The target is a bacterial homing endonuclease LAGLIDADG domain-containing protein.

Target sequence: MIMWTVVYMAQSKDVANQLQELLSNEGILVKLRPISKNHENNDNYFEVLVPEAEVEEAHSVIIETGY

Starting nanobody: QVQLQESGGGLVQPGSSLRLSCAASGFTFDKYYEHWVRQAPGKGPEWVSIILSTVGFTNYATSVKGRFSISRDNPSKTLYLQMNSLRPEDSAVYYCARREYGDDQKYNGDLGLAYRGQGTQVTVSS

Co-folded model of the target and the binder:
Amino acid sequence: MIMWTVVYMAQSKDVANQLQELLSNEGILVKLRPISKNHENNDNYFEVLVPEAEVEEAHSVIIETGY
Amino acid sequence: QVQLQESGGGLVQPGSSLRLSCAASGFTFDKYYEHWVRQAPGKGPEWVSIILSTVGFTNYATSVKGRFSISRDNPSKTLYLQMNSLRPEDSAVYYCARREYGDDQKYNGDLGLAYRGQGTQVTVSS
Repeated sequence: MIMWTVVYMAQSKDVANQLQELLSNEGILVKLRPISKNHENNDNYFEVLVPEAEVEEAHSVIIETGY
Repeated sequence: QVQLQESGGGLVQPGSSLRLSCAASGFTFDKYYEHWVRQAPGKGPEWVSIILSTVGFTNYATSVKGRFSISRDNPSKTLYLQMNSLRPEDSAVYYCARREYGDDQKYNGDLGLAYRGQGTQVTVSS
């Protein structure tokens, strides 16, 4: 069973999608998990999750890209 | 069981610095990550910063990146937020909050406000 962990909190779906594409291009499995703000449904944060084994690589990619 | 207590807020002038603290007790670190969330009057919660205690990974909201720094002292179980170059728009009640890894994600996302302290007021006078 894959243990998923959070590596980034994206402030918009666009950022979340960019990170998902970036990490997937590096061969890293990605899930996005929305977190609703209490005042609007269309204004979500997104947790970016990767398998625990991939956390160090994901972190390096995120840092190198400037997120 | 778990108790979070924020402190270090105050009334300051624009350009000032403050260091917020969050004391935590009654839990283990390895099942949770911590973050700072702020809430101004009449607004919804705004995520500020996250730290992943297992790997030391940090991330910031665009509005505070470069000005705020999150850190953690694992022996004392204390989370910190160093806030520099404060602006009037940073005025809010600041909460430390934590969120579980794992399967509670199937229900509802929020900013982890169910697992937060009472908050500490930061007011930056314009």

All structures and binding effects here are computed predictions, not experimental measurements.

## Mutant 1: Y33P and L111V

Modelling Y33P with L111V suggests poorer binding than the starting design. In CDR1, Y33 lies against target V6 and hydrogen-bonds to target E47, while L111 in CDR3 rests on target I35 and Y45. The mutant cannot be placed reliably. Proline lacks the aromatic ring and hydroxyl, and valine has less reach, so either could be responsible. Neither is kept.

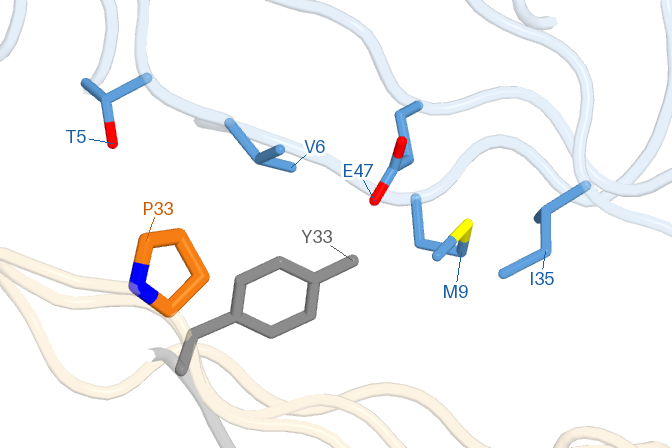
Y33P near target T5, V6 and E47, with the old side chain gray, the new one orange and target residues blue. The close-ups each come from a single predicted structure, whose polar contacts are dashed; the discussion ignores those that don't recur across predictions.

## Mutant 2: F57L and R99K

The F57L/R99K variant is predicted to bind about as well as the start, which stays in place. In CDR2, F57 spans target V7, H59 and I63, of which leucine reaches only H59. In CDR3, lysine keeps the salt bridge to target E47 and loses the packing on target I35, but no longer crowds the positive target R33. These effects may offset one another.

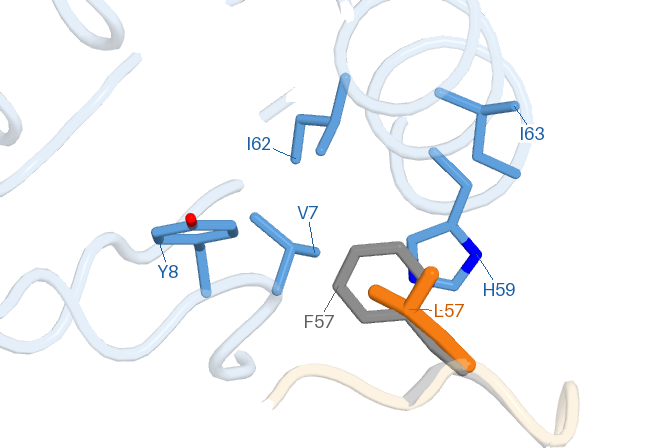
F57L beside target V7, H59 and I63.

## Mutant 3: F57R

Predicted binding after F57R is worse than that of the start, and the edit is dropped. No dependable pose emerges. Since leucine is tolerated here, the likely problem is putting a charge into the largely nonpolar patch around target V7 and I63.

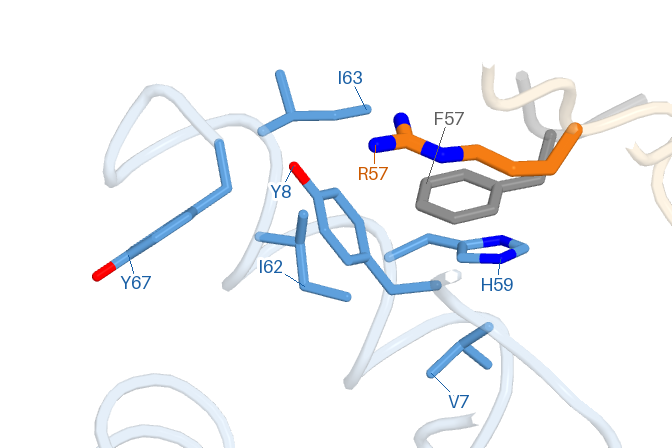
F57R among target V7, H59, I62 and I63.

## Mutant 4: L113F

The calculation for L113F suggests unchanged binding, so leucine stays. Neither side chain makes a lasting contact with the target from this CDR3 position. Binder R99 loses its packing against target I35, apparently at little cost.

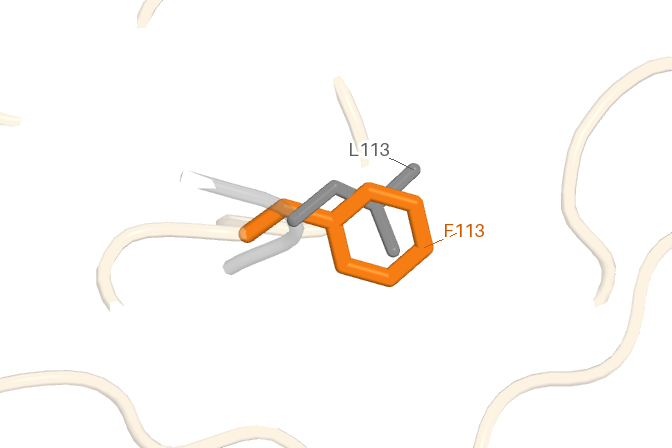
L113F, with the old binder overlaid on the new pose and no target residue near enough to draw.

## Mutant 5: G109Y

The G109Y variant is expected to bind about as well as the start and is not kept. The glycine's backbone hydrogen-bonds to that of target S36, whereas tyrosine finds no stable partner. Binder L52 also slips off target V6, so neither contact seems essential.

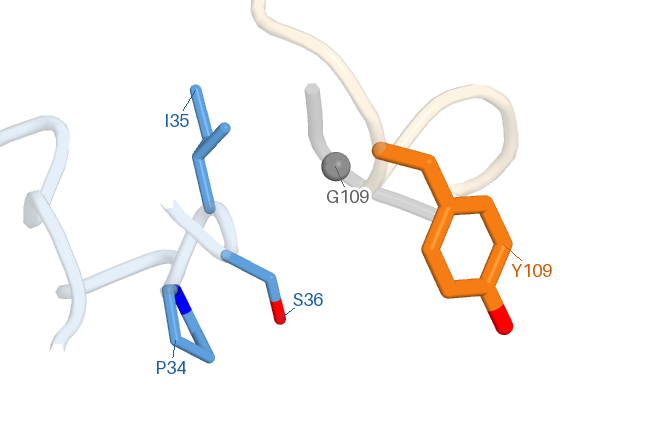
G109Y near target P34, I35 and S36.

## Mutant 6: E100D and G102R

Computed binding after E100D and G102R is on par with the start, and neither edit is retained. E100 only grazes target R33, and aspartate makes no persistent contact. Position 102 trades a backbone hydrogen bond to target R33 for packing against target M3, while binder Y107 settles against target R33. It looks like an even exchange.

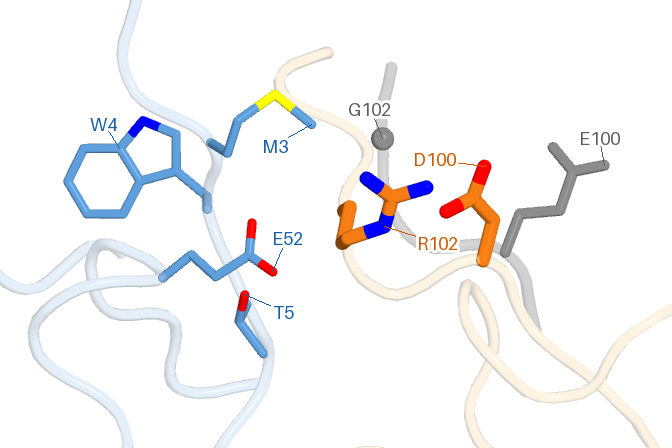
G102R and E100D with target M3, W4, T5 and E52.

## Mutant 7: L52D and G102A

Modelling L52D with G102A suggests poorer binding, and both are discarded. Beforehand, L52 covers target V6 and V7, and the G102 backbone bonds to target R33; afterwards, the pose is too uncertain to read. Burying a carboxylate against two valines is the natural suspect, but the alanine may contribute.

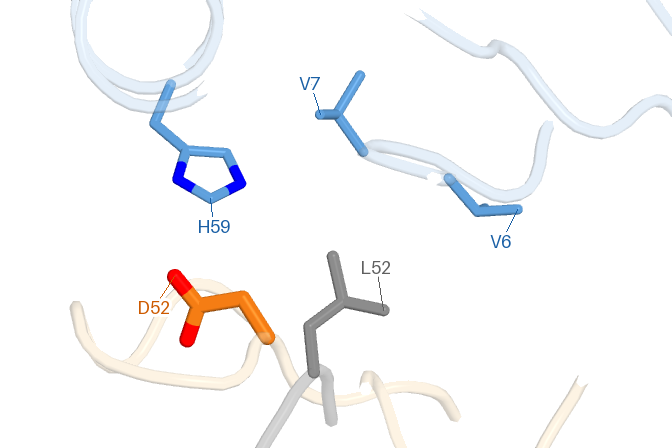
L52D beside target V6, V7 and H59.

## Mutant 8: V55T

The V55T variant is predicted to bind better and becomes the best design so far. The binder's valine touches the target's own V55, on a helix. Threonine instead lies against target H59 and hydrogen-bonds to it, so the gain plausibly comes from adding a hydroxyl without adding bulk. Binder K31 also gains a salt bridge to target E52, and binder Y107 meets target I35.

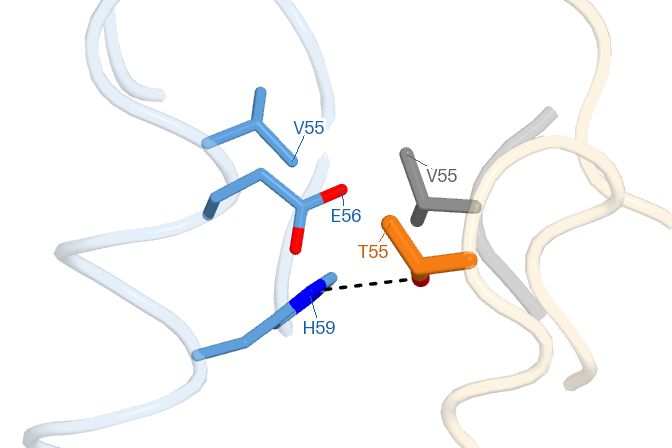
V55T facing target V55, E56 and H59.

## Mutant 9: K106G

Predicted binding after K106G is level with the best design so far, which remains V55T alone. Neither lysine nor glycine holds on to the target, consistent with a dispensable side chain at this point in CDR3.

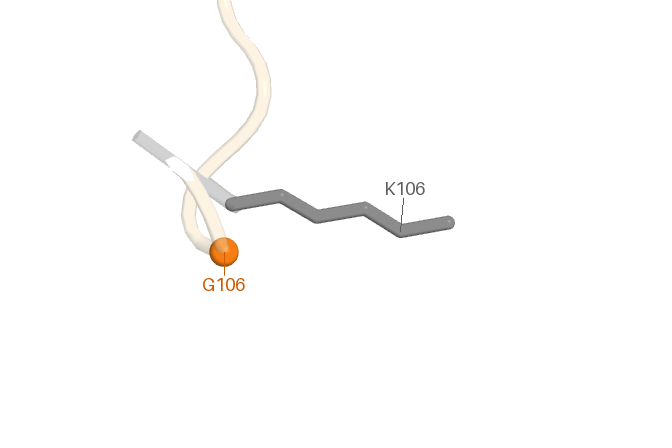
K106G, with no target residue close enough to show.

## Mutant 10: L52F and K106G

Modelling L52F with K106G suggests far better binding, and both edits are carried forward. Phenylalanine keeps leucine's contacts with target V6 and V7 and also reaches target H59, bridging strand and helix. G106 only brushes target K31 and R33. Because K106G alone makes little difference, the larger ring probably drives the gain.

The pose also shifts. Binder T55 now meets target E56, binder Y101 meets target V55, and binder D104 hydrogen-bonds to the backbone of target V6. In exchange, binder K31 loses its salt bridge to target E52, and binder Y33 lets go of target E47.

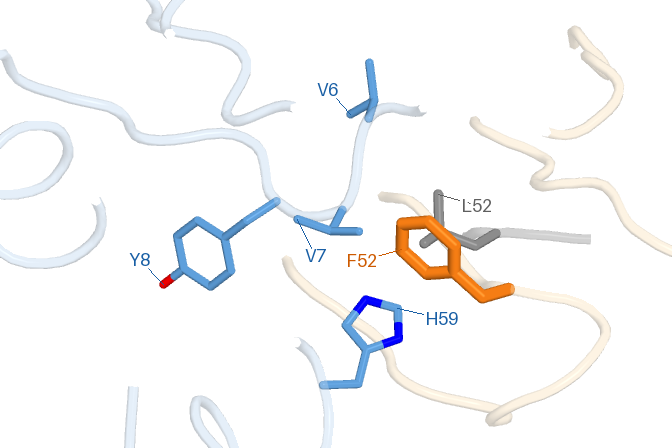
L52F with target V6, V7, Y8 and H59.

## Mutant 11: T54L

The T54L variant is predicted to bind worse than the best design so far, so threonine stays. T54 skims target V55 and E56, and leucine skims only the latter. Such marginal contacts do not explain the loss.

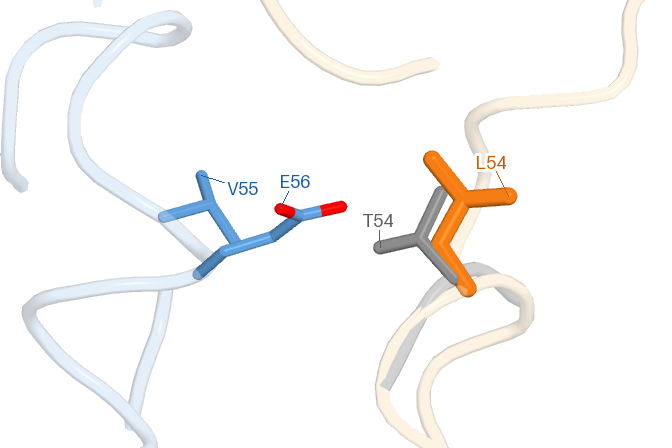
T54L near target V55 and E56.

## Mutant 12: Y107G and N108Y

Computed binding after Y107G and N108Y matches the best design so far, and the pair is not adopted. Both original residues sit at the fringe, near target R33. G107 still grazes it, while Y108 has no regular partner. Binder D104 loses its bond to the target V6 backbone and its packing on target L49, without an evident penalty.

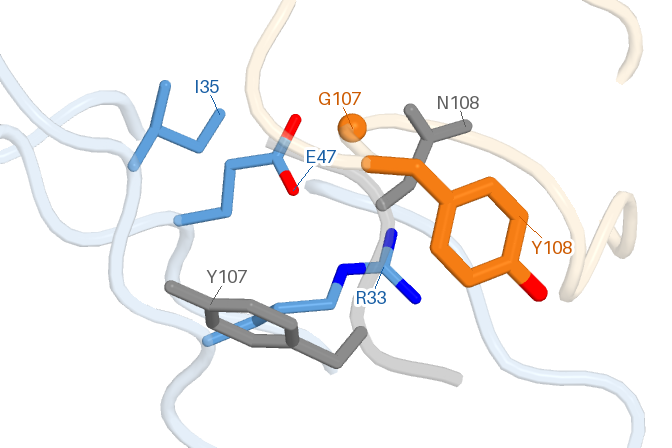
Y107G and N108Y near target R33, I35 and E47, with the old binder overlaid on the new pose.

## Mutant 13: T55K

The calculation for T55K suggests poorer binding, and threonine is retained. Lysine stays against target E56 but leaves target H59 to touch and hydrogen-bond with target S60. Binder T54 also gains packing on target E56. These additions apparently cannot replace a short polar side chain engaging the histidine, something valine also fails to provide.

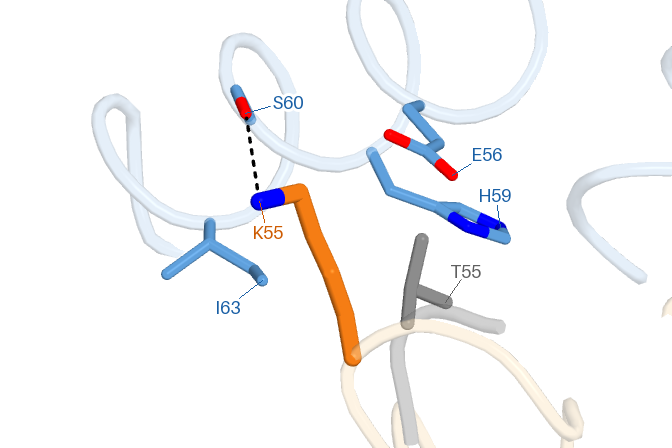
T55K alongside target E56, H59 and S60.

## Mutant 14: G109V

The G109V variant is expected to bind about as well as the best design so far and is set aside. Glycine now makes only glancing contact with target I35, and valine makes none that lasts. As with tyrosine earlier, this position seems permissive.

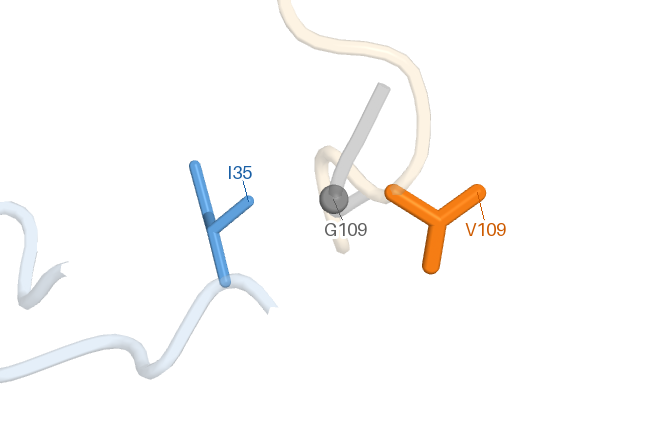
G109V near target I35.

## Mutant 15: G102E

Predicted binding after G102E is far worse than that of the best design so far, so glycine stays. Its backbone hydrogen-bonds to target T5. Glutamate instead makes a backbone bond to target W4 and a salt bridge to target R33, and binder K31 and R99 gain salt bridges too. However, binder D104 loses its hold on target V6 and L49.

Mutant 12 tolerates those D104 losses, so they cannot be the whole explanation. Perhaps the shifted pose needs a loop shape that favors glycine, whereas the earlier pose could accommodate arginine.

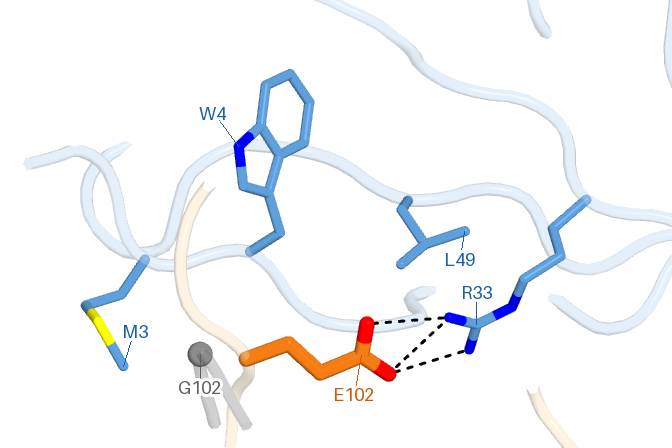
G102E with target W4, R33 and L49, the old binder superposed on the new pose.

## Mutant 16: Y101L

Modelling Y101L suggests poorer binding, and the edit is dropped. Tyrosine lies across target T5, E52 and V55, while leucine scarcely reaches the first two. The broad ring probably fills this space better. Binder N59 also moves its hydrogen bond from the target M9 backbone to target Y8.

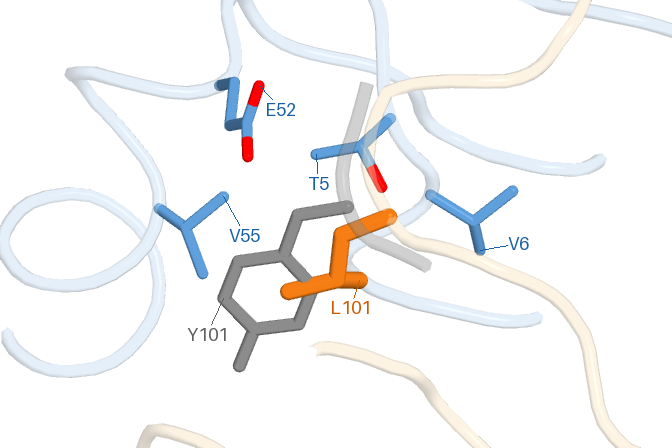
Y101L among target T5, E52 and V55.

## Mutant 17: G102V and Q105Y

The G102V/Q105Y variant is predicted to bind far worse and is rejected. Valine loses the backbone bond to target T5 and merely brushes target M3, while tyrosine gives up a faint contact with target R33. Binder N59 and D104 lose their bonds to the target backbone, though binder L111 gains packing on target Y45. Given G102E, losing glycine is the likelier cause, but the two edits are not separated.

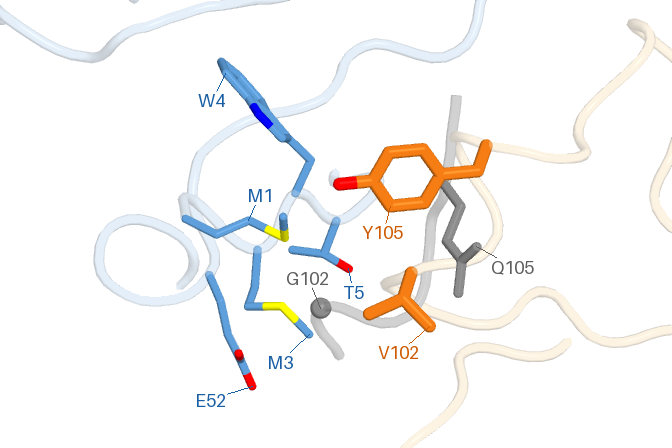
Q105Y and G102V near target M3, W4 and T5.

## Mutant 18: F52L and Y101V

Computed binding after F52L and Y101V is far below the best design so far, so both rings stay. Leucine keeps target V7 but loses V6 and H59; valine keeps target T5 but loses E52 and V55. Some earlier polar contacts return, including binder Y33 to target E47, while binder T55 and D104 lose contacts. Both edits probably hurt, as mutants 10 and 16 also point to aromatic residues here.

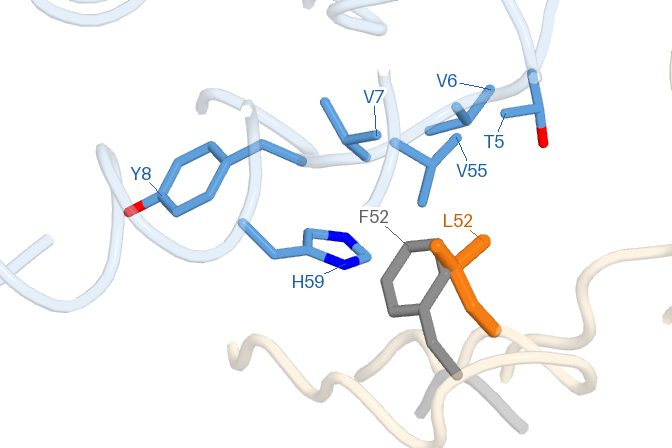
F52L beside target V6, V7 and H59.

## Mutant 19: T55S and D104Y

Modelling T55S with D104Y suggests far poorer binding, and neither is kept. Serine preserves the packing and hydrogen bond with target H59, losing target E56. D104 bonds to the backbone of target W4 and V6, rests on target T5 and L49, and forms a salt bridge with target R33. Tyrosine offers only packing on target W4 and a backbone bond to target R33. Binder N59 again switches from target M9 to Y8. Dismantling the aspartate's network is the more plausible cause, though serine may share the blame.

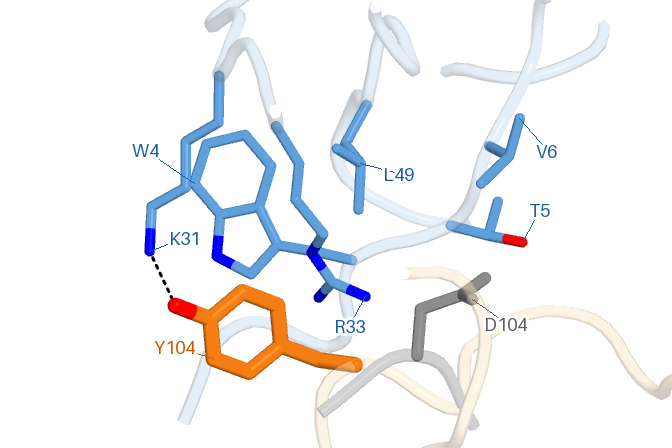
D104Y with target W4, T5, V6, R33 and L49.

## What this target wants

The best design overall is mutant 10, which carries L52F, V55T and K106G. It is predicted to bind far better than the start, with moderate confidence in the modelled interface.

Final sequence: QVQLQESGGGLVQPGSSLRLSCAASGFTFDKYYEHWVRQAPGKGPEWVSIIFSTTGFTNYATSVKGRFSISRDNPSKTLYLQMNSLRPEDSAVYYCARREYGDDQGYNGDLGLAYRGQGTQVTVSS

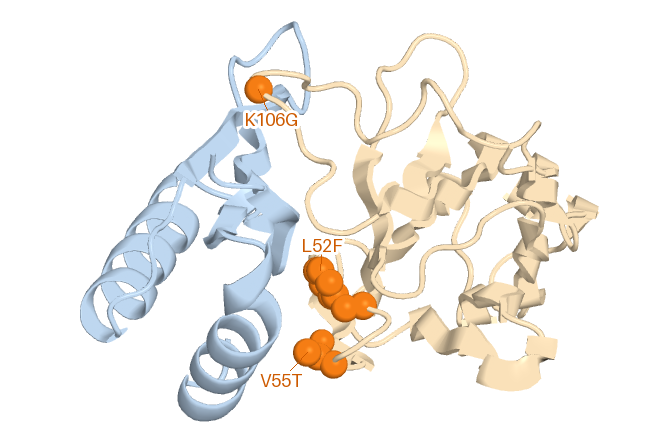
The final complex, with the target pale blue, the binder pale orange and side chains that differ from the start as orange spheres.

The predictions favor a CDR2 that joins the target's V6–Y8 strand to the helix around its H59. That means an aromatic F52, a small hydrogen-bonding T55 and a hydrophobic residue at 57. In CDR3 they favor the broad ring of Y101, glycine at 102 in the final pose, and probably a compact, acidic D104 to engage the target's backbone and R33. Binder Y33, W47, N59 and L111 complete the interface, although none is tested alone.

The changes to avoid are charge at 57 and probably 52, lysine at 55, leucine at 54, and smaller aliphatic residues at 52 or 101. The edits tried at binder positions 106 to 109 and 113 appear to matter little for predicted binding.